User: The target, telomeric repeat-binding factor 2-interacting protein 1 from Anoplura, or possibly one domain of it, is: MNSNQNIKSKREEEKEISKGYTLEEDVAIVNYITDKKRYLHASGIQVWKNAEKIKICPGRSYLSMKERYRKTILKNIKSYKIDKNLICKILEFQRATQAGKRIIRLKELQS

The starting binder, a nanobody numbered sequentially, is: DVQLQASGGGSVQAGGSLRLSCVASQNNISSYVLGWYRQVPGSQRERVALILNDVIYYAGSVEGRFTISRDNAKNSIYLQMNNLKPEDSAVYYCRAARGTVYWGQGTQVTVSS

In silico complex, binder last:
Amino acid sequence: MNSNQNIKSKREEEKEISKGYTLEEDVAIVNYITDKKRYLHASGIQVWKNAEKIKICPGRSYLSMKERYRKTILKNIKSYKIDKNLICKILEFQRATQAGKRIIRLKELQS
Amino acid sequence: DVQLQASGGGSVQAGGSLRLSCVASQNNISSYVLGWYRQVPGSQRERVALILNDVIYYAGSVEGRFTISRDNAKNSIYLQMNNLKPEDSAVYYCRAARGTVYWGQGTQVTVSS
Repeated sequence: MNSNQNIKSKREEEKEISKGYTLEEDVAIVNYITDKKRYLHASGIQVWKNAEKIKICPGRSYLSMKERYRKTILKNIKSYKIDKNLICKILEFQRATQAGKRIIRLKELQS
Repeated sequence: DVQLQASGGGSVQAGGSLRLSCVASQNNISSYVLGWYRQVPGSQRERVALILNDVIYYAGSVEGRFTISRDNAKNSIYLQMNNLKPEDSAVYYCRAARGTVYWGQGTQVTVSS
């Protein structure tokens, strides 16, 4: 007779297997953060929760997309054919956020 | 379920031009990353160009010579190929991706020196 053994009844906390991002997923992220100047909010989490809600990358969590943006996409942002002025604004904001220098943003001269 | 139909391939001499077209069977592909890939026998498909709205990517080997574009009203994307080289000879495929991936049938491009 079979003895009842606790099958690993609560191992469902096994982490989701993370897949590497495709260039197509990266393009979707670039499109998302350049639209509506969302790059200005990319250091927070709410803009990424919205990205997950509208499924710009189906199957990716908001934290995963935020990390992909910060660690990989920003380093390669110039490889995309988007407006060069927009690239400059994205990189300027990224530098200000990483350095914690709020005075850089204090007075945009006139626009 | 998206069905993609690629067309516009053919034979040209080096330096010539071709324009590929890809028509999608469904109307709402605007949220998909669309693109062109190519394959020579014995090799894996390689990415040539991608487009989503205003975001475009080109492989280095085609940058400056190829232009990807889209026409949402016709549910289509295009690849304008200028200054073609023998190395561009391949079967060209269009692809649509949003989690799920859909491939079109290939269209042959042959560039003779």

Where do they meet?

Model: Mainly along the target helix carrying L23, E24, V27 and N31, and around target Y80, K81 and I82. The binder's CDR2 supplies much of the contact, while its Y37, R47 and R95 engage target E24. All structures and binding effects here are a prediction model's informed guesses, not measurements. Each step is compared with the incumbent, the best design so far.

User: Binder V55 nestles among target V27, V30, N31, Y80 and I82. Does V55M enhance binding?

Model: No, predicted binding drops sharply. The variant has no reliable placement, perhaps because methionine is too long for this mostly hydrophobic hollow.

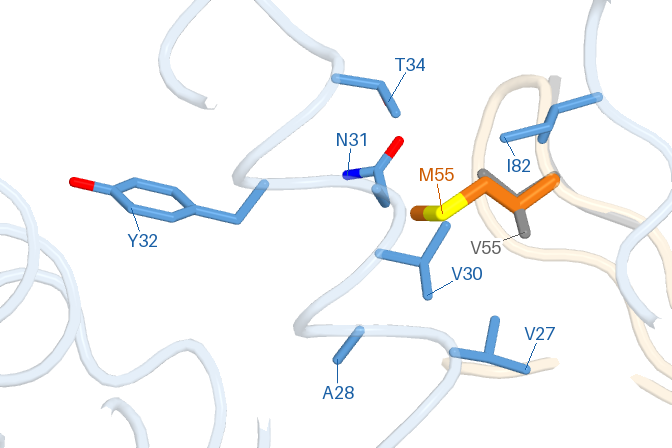
V55M overlaid on the earlier pose near target V27, V30 and I82, with the old side chain gray, the new orange and target residues blue. Here and below, any dashes link polar atoms that lie close in one sampled model; the text goes by what most predictions agree on, which may be fewer bonds.

User: Binder A97 grazes target E24. What does A97K do to affinity?

Model: It greatly reduces predicted affinity. The docking becomes uncertain: lysine complements glutamate in charge, but may lack room here.

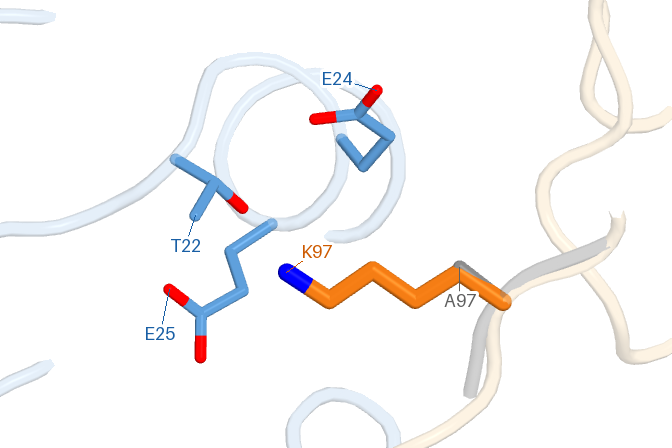
A97K overlaid on the earlier pose, near target T22, E24 and E25.

User: Binder R95 forms a salt bridge with target E24. Should I expect R95K to boost binding?

Model: Yes, a boost is predicted, and this becomes the incumbent. Lysine keeps the bridge. Its smaller head may fit better, though the contacts show no clear reason.

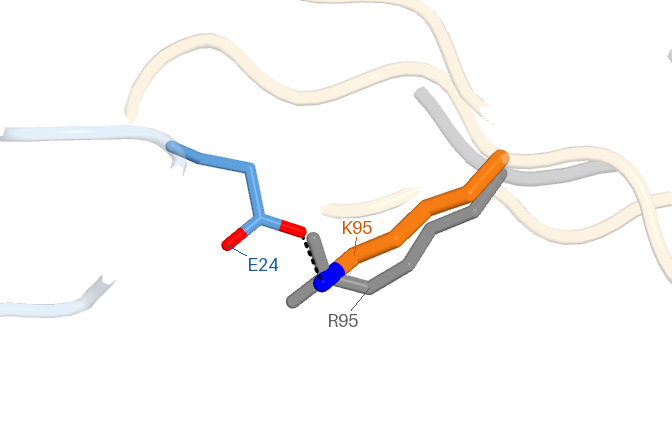
R95K beside target E24.

User: Binder L50 rests on target L23, E24 and V27, while binder I56 touches target K81 and shares a backbone hydrogen bond with it. Would L50K with I56Q strengthen the grip?

Model: No, the modelled grip is far weaker, with no dependable pose. Burying a charge against hydrophobic residues may be costly, but either mutation could be responsible.

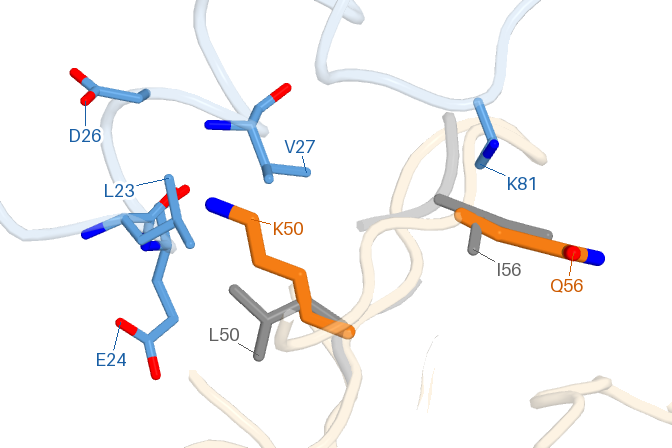
L50K and I56Q overlaid on the earlier pose, near target L23, E24, V27 and K81.

User: Binder Y57 lies against target L23 and Y80, and binder G99 skims target P58. Say we introduce Y57F and G99V. Gain, loss or no real change?

Model: A predicted loss. F57 keeps the same partners and V99 meets P58, but binder V33 loses target V27. The binder may shift, though neither mutation can be singled out.

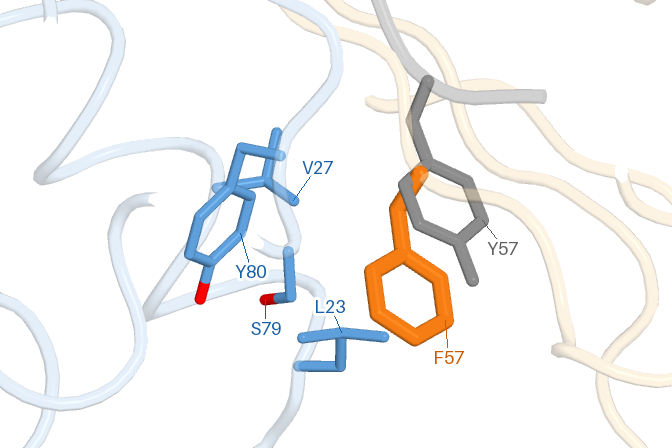
Y57F near target L23, V27, S79 and Y80.

User: Binder N53 hydrogen-bonds to target N31, and binder I56 pairs with target K81. Does N53A with I56G enhance binding?

Model: No, computed binding falls steeply and the placement is doubtful. Alanine cannot make that side-chain bond, and glycine may loosen the backbone pairing; either could matter.

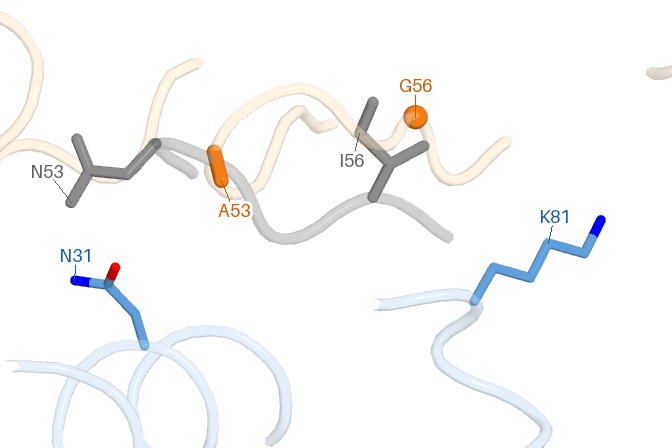
N53A and I56G with target N31 and K81.

User: Binder R98 now only brushes target I54, K55 and P58. What does R98F do to affinity, together with I56R opposite target K81?

Model: The pair leaves predicted affinity about the same, so the incumbent stays. F98 contacts the target's K55, I56 and P58. Binder R56 keeps the backbone bond but loses its packing with K81, and binder Y57 leaves target Y80. Gains and losses may cancel.

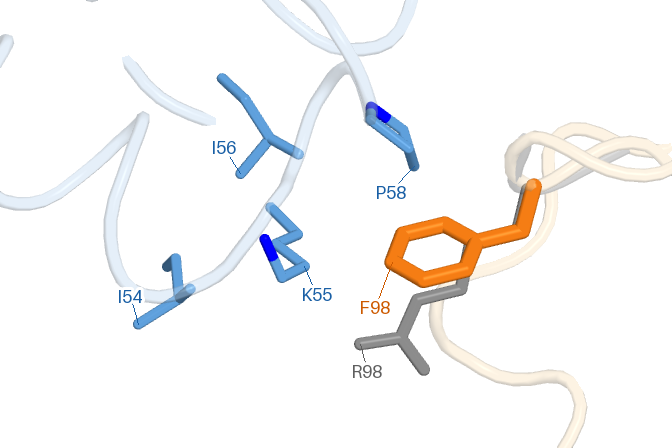
R98F near target I54, K55, I56 and P58.

User: Binder L52 covers target A28 and N31. Should I expect L52H to boost binding?

Model: No, expect a decline. Histidine keeps those partners, reaches target V27 and hydrogen-bonds to N31. Extra contacts may not repay the cost of burying a more polar side chain.

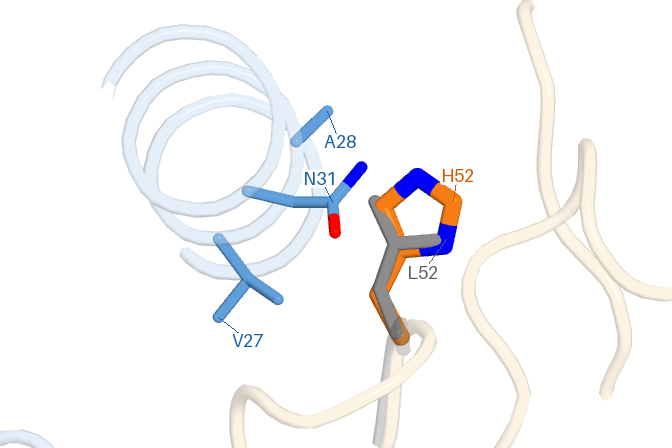
L52H near target V27, A28 and N31, with the old binder overlaid on the new pose.

User: Would N53R, replacing the asparagine bonded to target N31, strengthen the grip?

Model: No, predicted binding stays roughly where it was, and N53 is kept. Arginine hydrogen-bonds to target N31 and T34 and reaches D35, but immobilizing a long, flexible side chain may offset that.

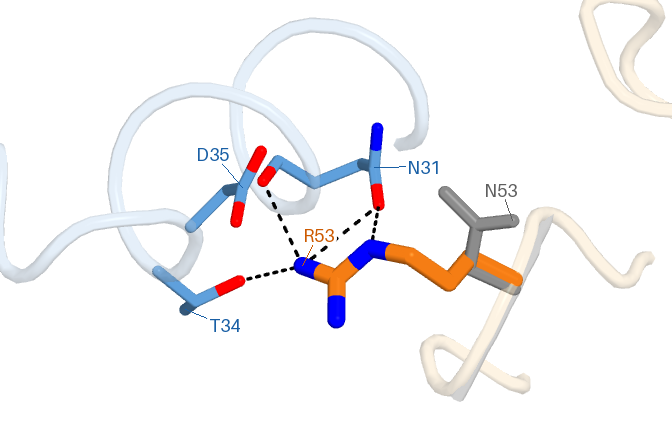
R53 of the N53R variant near target N31, T34 and D35.

User: Say we make I56T alone, where the binder pairs with target K81. Gain, loss or no real change?

Model: A large predicted loss, without a trustworthy pose. Threonine offers less nonpolar surface to K81. Yet arginine is tolerated alongside R98F without that packing, so the explanation is incomplete.

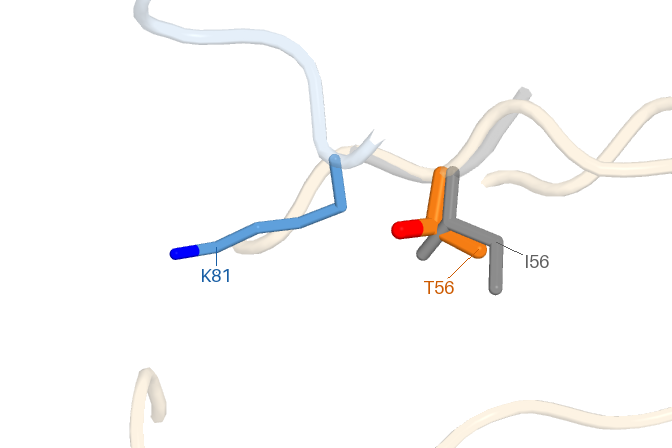
I56T overlaid on the earlier pose, beside target K81.

User: Does L52V, over target A28 and N31, enhance binding when combined with G99S near target P58?

Model: No, modelled binding is much poorer and the docking unresolved. Valine may be too short to cover the helix, although G99S could contribute.

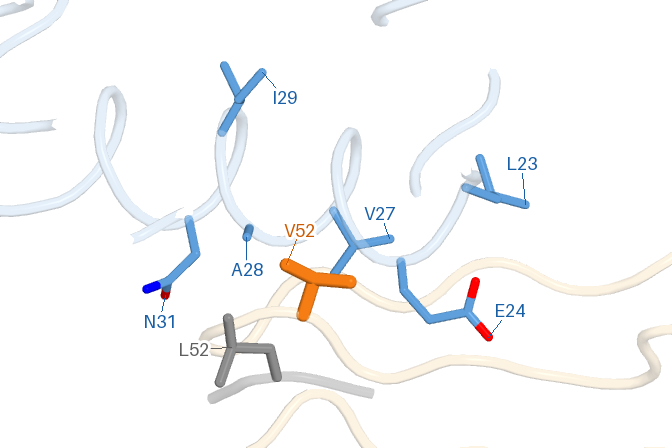
L52V overlaid on the earlier pose, near target V27, A28 and N31.

User: Binder V55 still sits among target V27, V30, N31 and I82. What does V55M do to affinity with K95 present?

Model: It again cuts predicted affinity sharply. No convincing pose emerges, consistent with a hollow sized for valine.

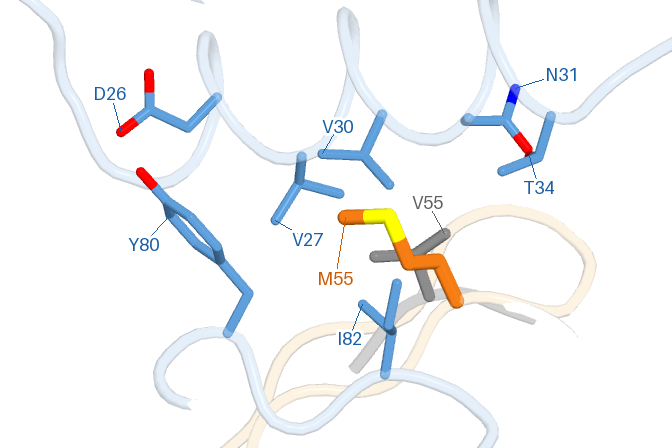
V55M near target V27, V30, N31 and I82.

User: Binder L50 contacts target L23, E24 and V27, and binder D54 hardly reaches target K81 and I82. Should I expect L50F with D54N to boost binding?

Model: No, expect a steep decline. F50 loses V27, N54 stays marginal, and binder R47 loses its salt bridge to E24. Binder L52 gains V27 and K95 gains packing with E24. The ring may displace the interface, but its effect is not isolated.

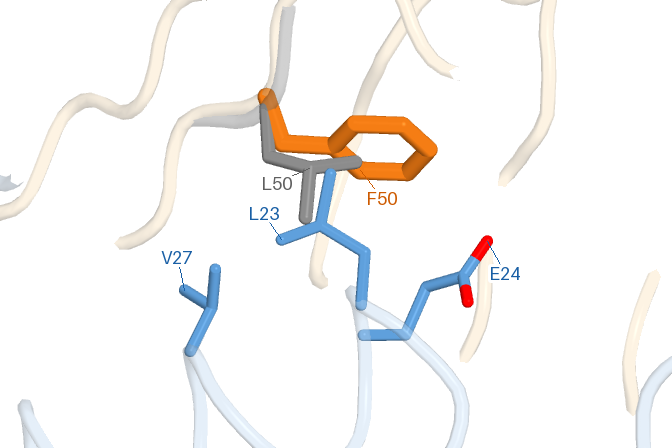
L50F near target L23, E24 and V27, with the old binder overlaid on the new pose.

User: Would L52T alone, over target A28 and N31, strengthen the grip?

Model: No, the predicted grip weakens greatly. Threonine hydrogen-bonds to N31 but abandons A28. Binder D54 gains target T34, while binder N53 loses N31 and Y57 loses target Y80. Leucine's nonpolar reach probably holds CDR2 in position.

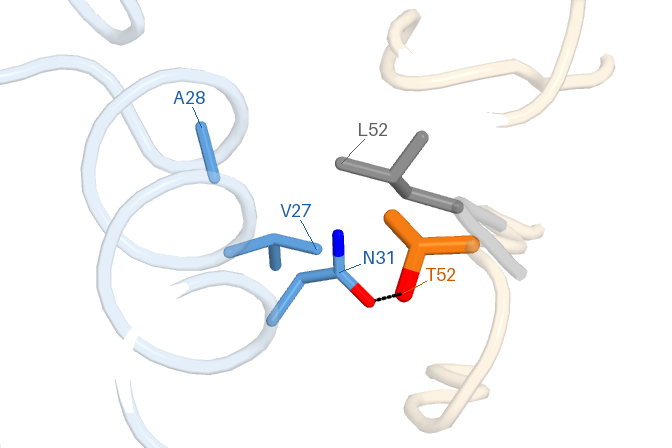
L52T near target V27, A28 and N31.

User: Say we combine L52S, at the same spot, with Y57F, against target L23 and Y80. Gain, loss or no real change?

Model: A heavy computed loss, with no settled placement. It fits the other L52 replacements, though Y57F may share the blame.

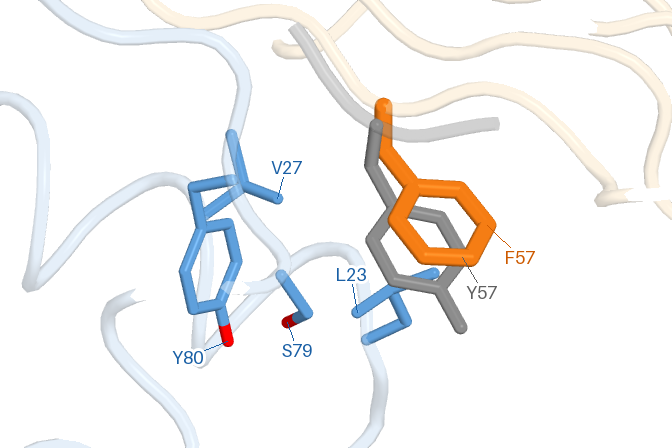
Y57F near target L23, V27, S79 and Y80.

User: Binder D54 lies just within reach of target K81 and I82, and binder T100 has no consistent contact. Does D54W with T100R enhance binding?

Model: Yes, predicted binding improves greatly, and both join the incumbent. W54 hydrogen-bonds to target T34 and leans on D35, binder Y57 gains target S79, and K95 gains packing with E24. R100 makes no lasting contact. Tryptophan plausibly helps by extending the interface and removing a negative charge near D35, but the mutations are not separated.

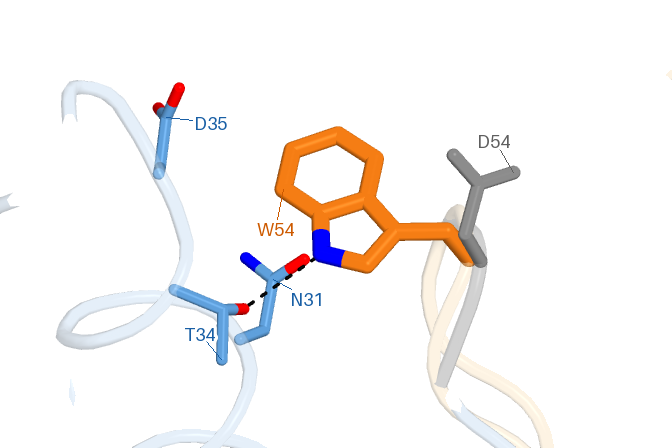
D54W near target N31, T34 and D35.

User: Binder Y57 now meets target L23, S79 and Y80, while binder L34 has no regular partner. What do L34M and Y57L do to affinity?

Model: They raise predicted affinity, and both are carried forward. L57 keeps those partners and adds target V27, suggesting a closer hydrophobic fit. M34 stays out of steady contact but could act indirectly.

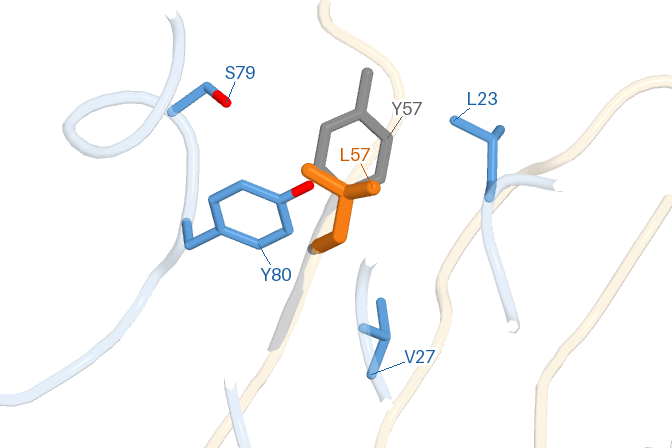
Y57L near target L23, V27, S79 and Y80, with the old binder overlaid on the new pose.

User: Binder L50 and L57 both touch target L23 and V27. Should I expect L50R with L57V to boost binding?

Model: No, expect a severe decline. The pose is uncertain. Arginine brings charge to a hydrophobic patch and valine shortens the reach, so either may hurt.

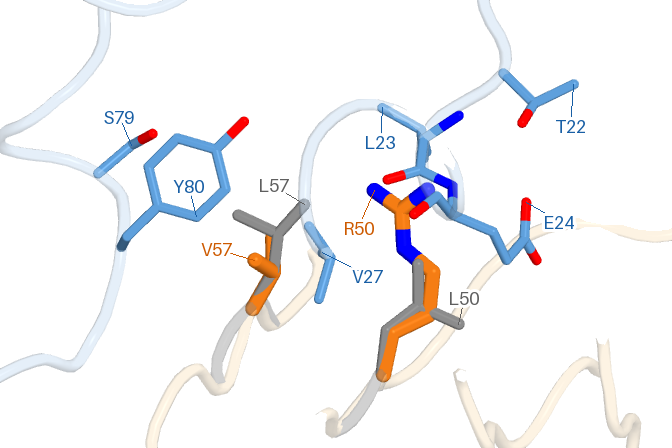
L50R and L57V overlaid on the earlier pose, near target L23, E24, V27 and Y80.

User: Which design is best overall?

Model: The one carrying L34M, D54W, Y57L, R95K and T100R, with a confidently modelled interface and far better predicted binding than the start: DVQLQASGGGSVQAGGSLRLSCVASQNNISSYVMGWYRQVPGSQRERVALILNWVILYAGSVEGRFTISRDNAKNSIYLQMNNLKPEDSAVYYCKAARGRVYWGQGTQVTVSS

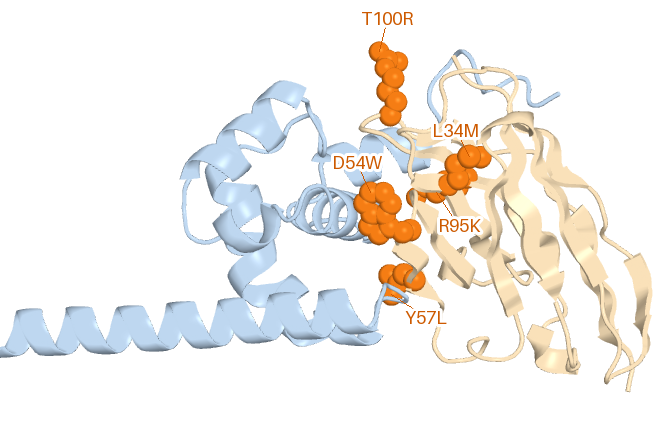
The final complex, with the target pale blue, the binder pale orange and the mutated side chains as orange spheres.

User: What does this target want from a binder?

Model: The predictions favor well-fitted aliphatic side chains along the target helix: binder L50 and L57 over L23 and V27, L52 over A28 and N31, and compact V55 between V27, V30 and I82. Binder I56 supports the backbone pairing with target K81.

Polar partners surround that core. Target E24 takes a hydrogen bond from binder Y37 and a salt bridge from position 95, where lysine is preferred to arginine. Target N31 accepts asparagine or arginine at binder 53. Tryptophan at binder 54 looks useful against target T34 and D35, though it appears only alongside T100R.

The predictions argue against methionine at binder 55, threonine at 56, lysine at 97, and shorter or more polar residues at 52. Charge or a ring at 50 also fares badly, albeit only in paired mutations. Additional hydrogen bonds are not expected to make up for a disturbed hydrophobic fit.